The surface this antibody covered was all helix, rich in charged and polar side chains with a few greasy ones among them. It belonged to the small subunit of exodeoxyribonuclease 7 from Gemella.

The target sequence: MSKENFETSLMNLEKIVAELESGKLSLEDSLERYKQGIDLIKNCNALIENAEKEVAKLTKDFKDNE

The starting heavy and light variable domains: VH: EVQLVESGGGLVQPGGSLRLSCEASEITVDSYDMNWVRQAPGKGLEWVSIIWLDGSTNYADSVKGRFTISRDNSKNTMYLQMNSLRAEDTAVYYCARLRSLSTIKFWGQGTLVTVSS VL: QSVLTQPPSVSAAPGQKVTISCSGSSSNIGRFDVSWYQQLPGTAPKLLIYDNNERASGIPDRFSGSKSGTSATLGITGLQTGDEADYYCGTFDYSLMHIVFGGGTKLTVL

Residues are numbered sequentially along each chain, and binder residues are marked heavy or light. All the structures and binding effects here were computed, and none was measured. Each variant was built on the running best and compared with it.

The first variant was light R31K, in CDR-L1. The arginine had hydrogen-bonded to the backbone of target K42, rested against A46 and formed a salt bridge with E49. The predicted verdict was inconsequential. Lysine kept A46 and the salt bridge, so the lost backbone bond seemed dispensable.

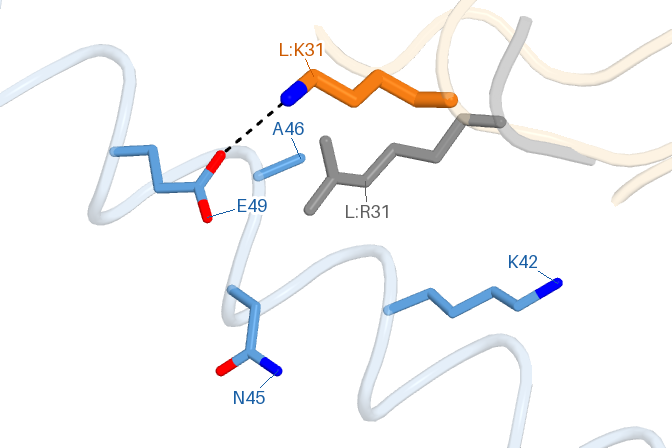
Light R31K near target K42, A46 and E49, with the old side chain gray, the new one orange and the target blue. Here and below, any dashes link polar atoms that lie close in one sampled model; the description keeps to bonds found in a majority of the models.

Light R31Y replaced the same arginine with an aromatic ring. The modelled interaction was essentially unaffected. Tyrosine lay against target A46 and E49 and hydrogen-bonded to the latter, suggesting that a positive charge was optional here.

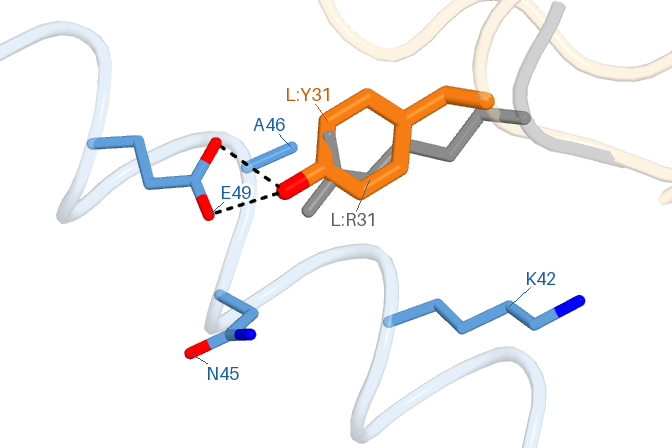
Light R31Y beside target K42, A46 and E49.

Heavy S31N changed a CDR-H1 serine whose backbone hydrogen-bonded to target R33. Predicted binding came out unaltered. Asparagine made the same bond, which probably cared little about the side chain.

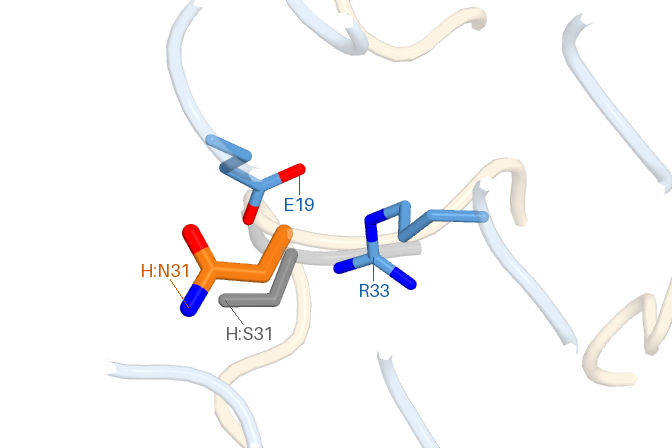
Heavy S31N near target E19 and R33.

Heavy W52N swapped out a CDR-H2 tryptophan that leaned on target T8 and N12. The predicted hold was looser. Asparagine only grazed those residues, and light M97 lost T8 as neighbouring contacts shifted. A small amide likely could not cover the helix as the broad ring had.

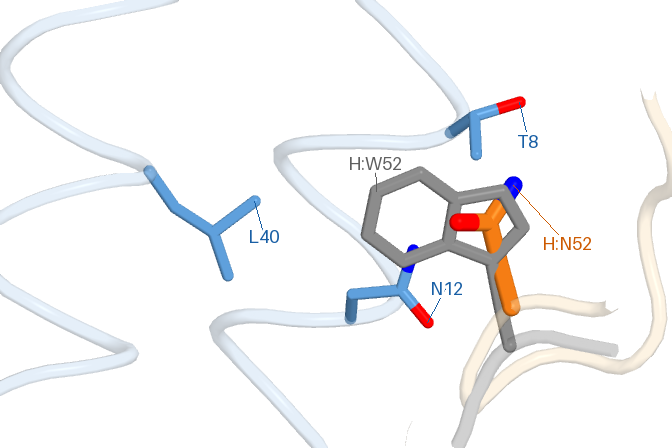
Heavy W52N with target T8, N12 and L40.

Light R31V returned to the arginine that reached target K42, A46 and E49. The computed verdict was beneficial, and this became the running best. Valine touched only A46, and light F92 slipped off target N43. A compact hydrophobic group may suit alanine better than longer side chains do, but the contacts alone did not explain the gain.

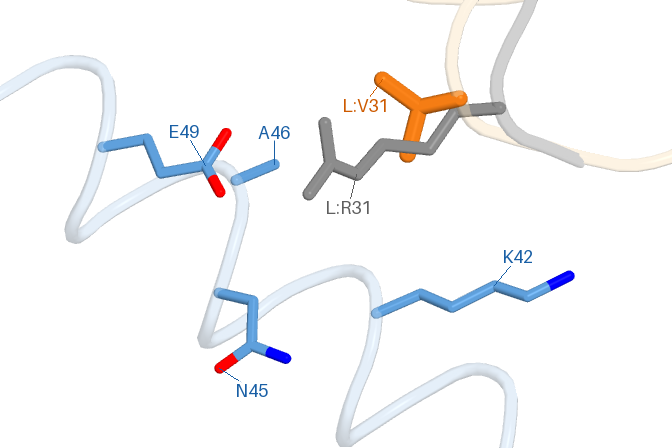
Light R31V beside target K42, A46 and E49.

Heavy D33Y + heavy R99E altered a CDR-H1 aspartate, by now only brushing target N12 and Q36, and a CDR-H3 arginine lying against target E32. The predicted interaction suffered badly, and no reliable binding pose emerged. Glutamate beside E32 could have been repelled, though neither mutation was tested alone.

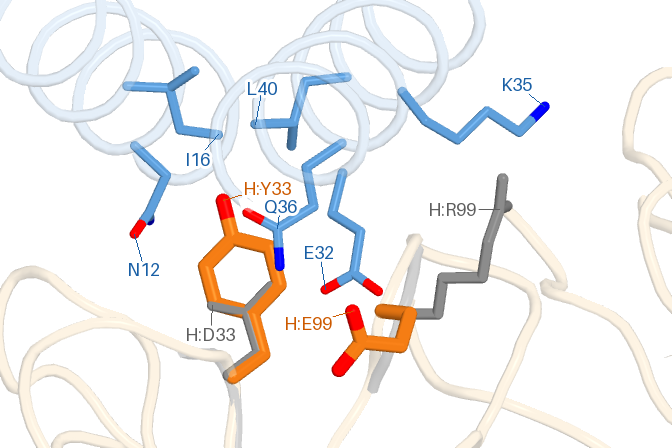
Heavy D33Y + heavy R99E laid onto the earlier design's pose, near target N12, E32 and Q36.

Heavy Y32F removed the hydroxyl from a CDR-H1 tyrosine that hydrogen-bonded to target D29 and rested on R33. Modelled binding was about the same. Phenylalanine only skimmed D29, E32 and R33, so the hydrogen bond apparently contributed little.

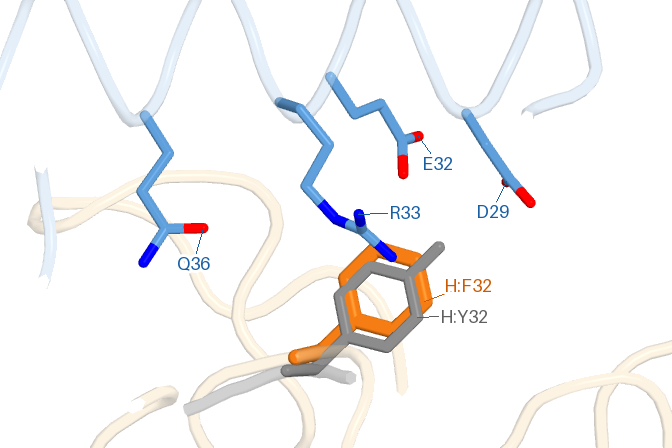
Heavy Y32F among target D29, E32 and R33.

Heavy W52L put leucine in place of the tryptophan covering target T8 and N12. The computed grip loosened. Leucine kept N12 but missed T8, as did light M97, although light F92 regained N43. Taken with the asparagine result, this suggested that the site needed a large surface as well as a greasy one.

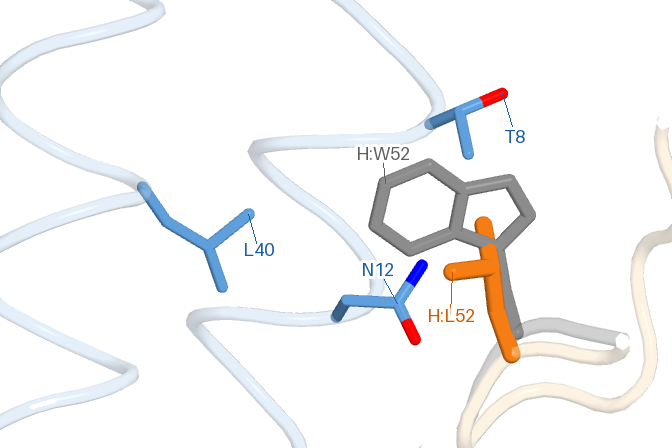
Heavy W52L with target T8, N12 and L40.

Heavy L101I + heavy S102D changed adjacent CDR-H3 residues. The leucine had nestled against target D39 and L40, its backbone bonded to D39, which the serine just grazed. The predicted verdict was detrimental. Isoleucine kept the packing without the backbone bond, while aspartate paired with target K35 but sat close to the like-charged D39. Heavy S100 also lost K35. Either mutation could have been responsible.

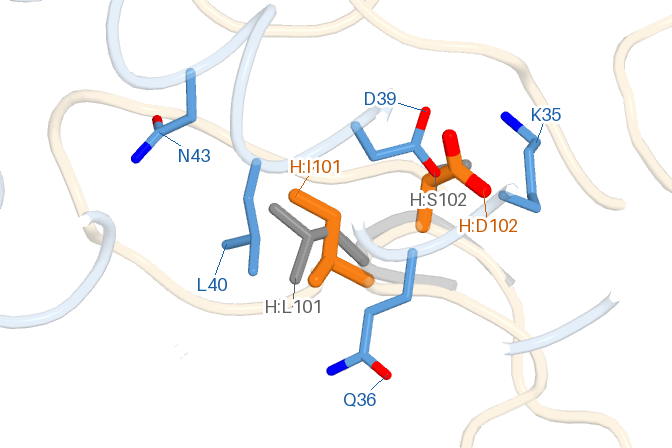
Heavy L101I + heavy S102D near target K35, D39 and L40.

Heavy Y32K gave a positive charge to the position where tyrosine met target D29 and R33. The modelled interaction suffered severely, leaving no trustworthy pose. Since phenylalanine had been tolerated, the ring may have been important, or lysine may have been unwelcome beside R33.

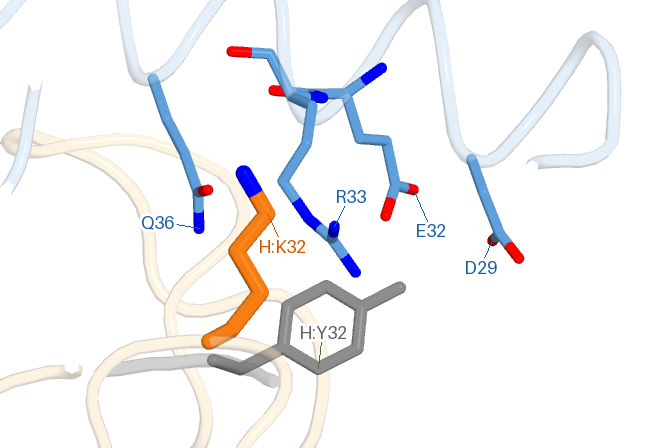
Heavy Y32K laid onto the earlier design's pose, near target D29, E32 and R33.

Heavy D33F replaced the aspartate that hardly reached target N12 and Q36. Predicted binding improved, making this the running best. Phenylalanine pressed against N12, I16 and Q36, and heavy R99 gained a backbone hydrogen bond to Q36. The ring probably filled an underused space and covered the hydrophobic I16.

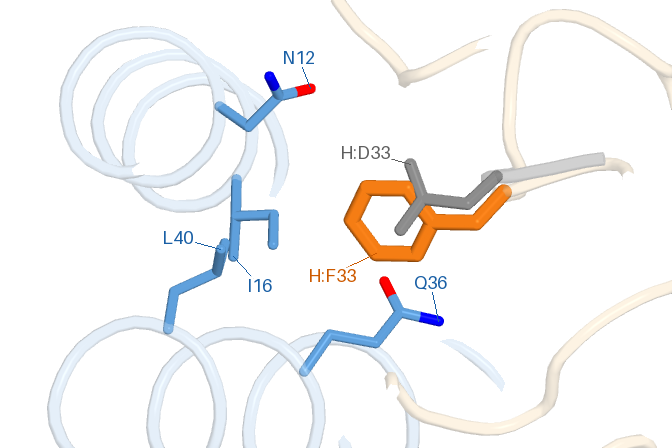
Heavy D33F among target N12, I16 and Q36.

Heavy R99W exchanged the arginine that lay along target E32 and bonded to Q36 through its backbone. The expected hold was neither tighter nor looser. Tryptophan preserved both interactions, implying that they did not require a positive charge.

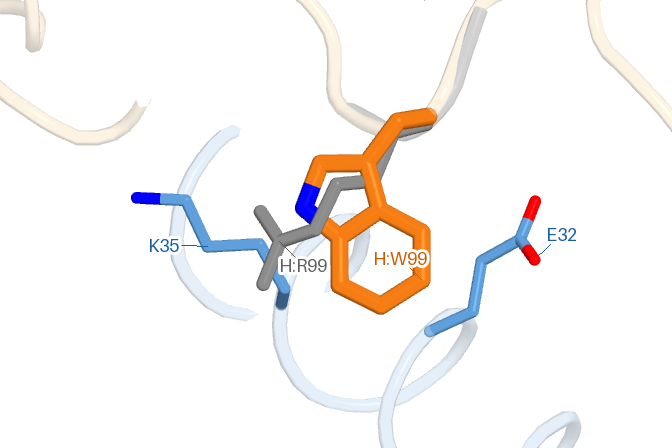
Heavy R99W beside target E32 and K35.

Heavy L101K put lysine where leucine met target D39 and L40. The computed verdict was strongly detrimental, and the binder found no dependable placement. Despite the nearby acid, a charged group was probably a poor substitute for hydrophobic contact with L40.

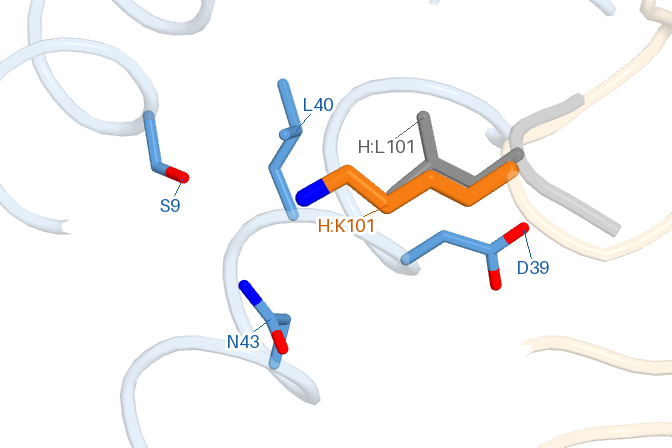
Heavy L101K near target D39, L40 and N43.

Light D51K + light M97Y changed a CDR-L2 aspartate salt-bridged to target K35 and a CDR-L3 methionine touching target N5 and T8. The predicted interaction suffered heavily, with no convincing pose. Turning an attraction to K35 into a repulsion was a plausible cause, but the bulkier tyrosine could not be ruled out.

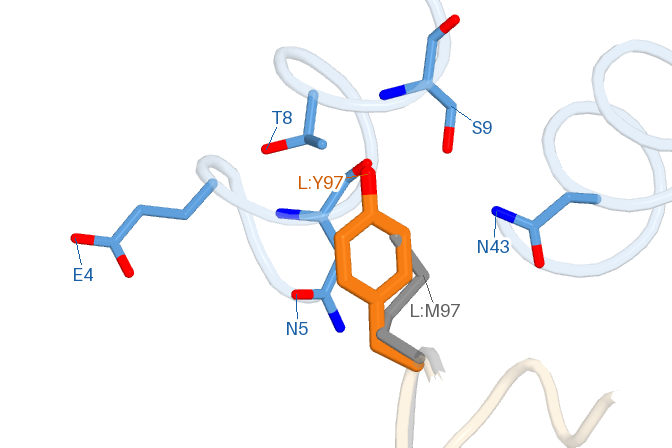
Light M97Y laid onto the earlier design's pose, near target N5, T8 and N43.

Heavy R97K altered a CDR-H3 arginine that formed a salt bridge with target E32. Modelled binding was unaltered. Lysine kept the bridge, so either positive side chain seemed to serve.

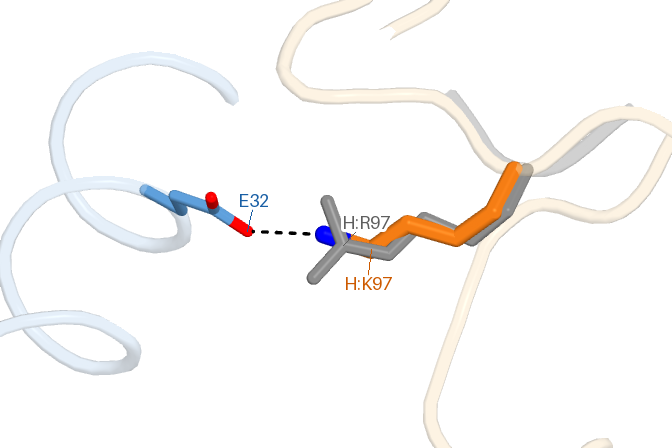
Heavy R97K facing target E32.

Heavy R99Y + light M97N replaced the arginine at target E32 and Q36 and the methionine at target N5 and T8. The predicted hold was tighter, and the pair joined the running best. Tyrosine kept the arginine's contacts and added K35. Asparagine gave up T8 but hydrogen-bonded to N5 and N43, while light F32 and light F92 gained contact with target K42 and N43 respectively. Amides pair readily with other amides, and tyrosine can lie along long side chains, so either mutation might have helped.

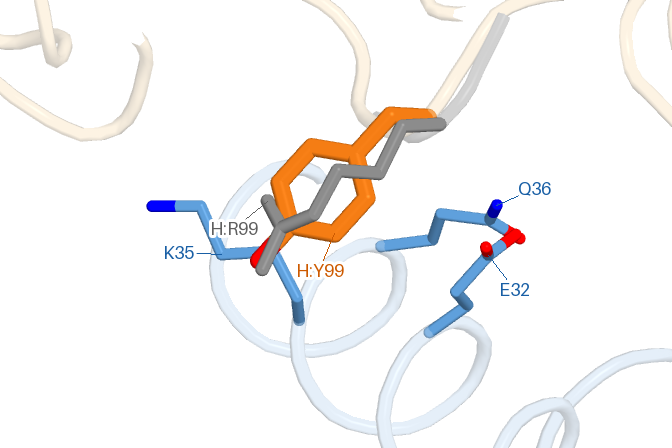
Heavy R99Y with target E32, K35 and Q36.

Heavy L101H + light N97T changed the leucine at target D39 and L40 and the asparagine bonded to target N5 and N43. The modelled verdict was sharply detrimental. Histidine retained the leucine's contacts, but threonine merely touched N5 and lost the hydrogen bonds. Among other shifts, light F92 left target N43 and light Y94 left N50. The lost bonds or a more polar ring against L40 could each have been costly.

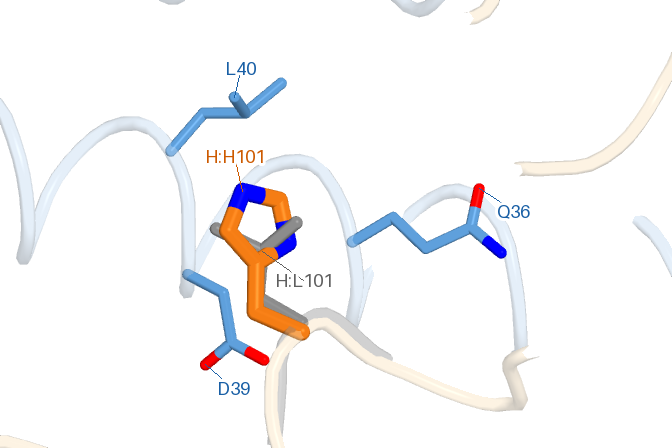
Heavy L101H near target Q36, D39 and L40.

Heavy F33N replaced the phenylalanine set against target N12, I16 and Q36. The predicted interaction suffered. Asparagine missed I16 and scarcely reached the others, much like the original aspartate. This suggested that the ring's bulk had mattered, beyond simply removing a charge.

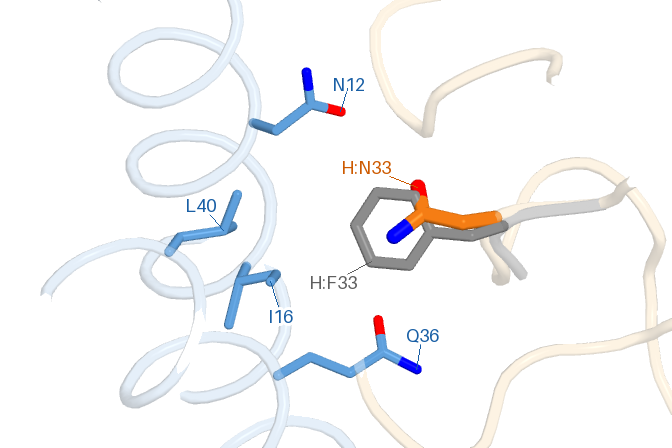
Heavy F33N among target N12, I16 and Q36.

The best design overall carried heavy D33F + heavy R99Y + light R31V + light M97N. It was predicted to bind far better than the start, with a confidently modelled interface.

Its sequence: VH: EVQLVESGGGLVQPGGSLRLSCEASEITVDSYFMNWVRQAPGKGLEWVSIIWLDGSTNYADSVKGRFTISRDNSKNTMYLQMNSLRAEDTAVYYCARLYSLSTIKFWGQGTLVTVSS VL: QSVLTQPPSVSAAPGQKVTISCSGSSSNIGVFDVSWYQQLPGTAPKLLIYDNNERASGIPDRFSGSKSGTSATLGITGLQTGDEADYYCGTFDYSLNHIVFGGGTKLTVL

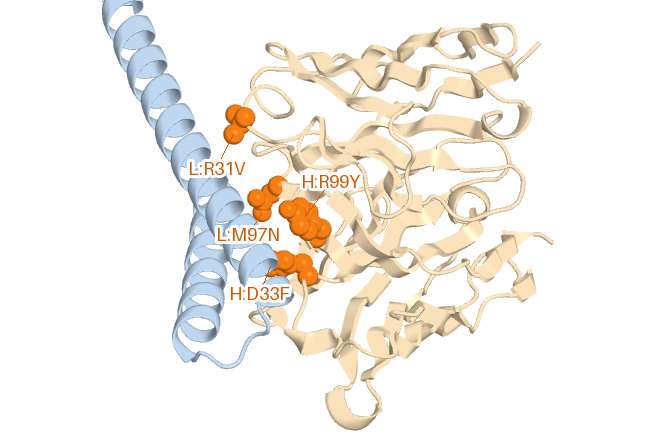
The final complex, with the target pale blue, the binder pale orange and the side chains that differ from the start as orange spheres.

For all this target's polarity, the predictions favored a binder that covered it with rings and hydrophobic groups: tryptophan at heavy 52 over target T8 and N12, phenylalanine at heavy 33 against I16 and Q36, and leucine at heavy 101 beside D39 and L40. They also favored an aromatic at heavy 32 and a compact valine at light 31 against target A46. Tyrosine at heavy 99 and asparagine at light 97 were favored as a pair.

The preferred design kept its charges opposite complementary ones, with heavy R97 and heavy K105 at target E32, and light D33 and light D51 at target K35. The predictions argued against smaller side chains at heavy 52, small polar ones at heavy 33, and lysine at heavy 32 or heavy 101. Less certainly, since those mutations came in pairs, they discouraged placing like charges beside target E32, K35 or D39.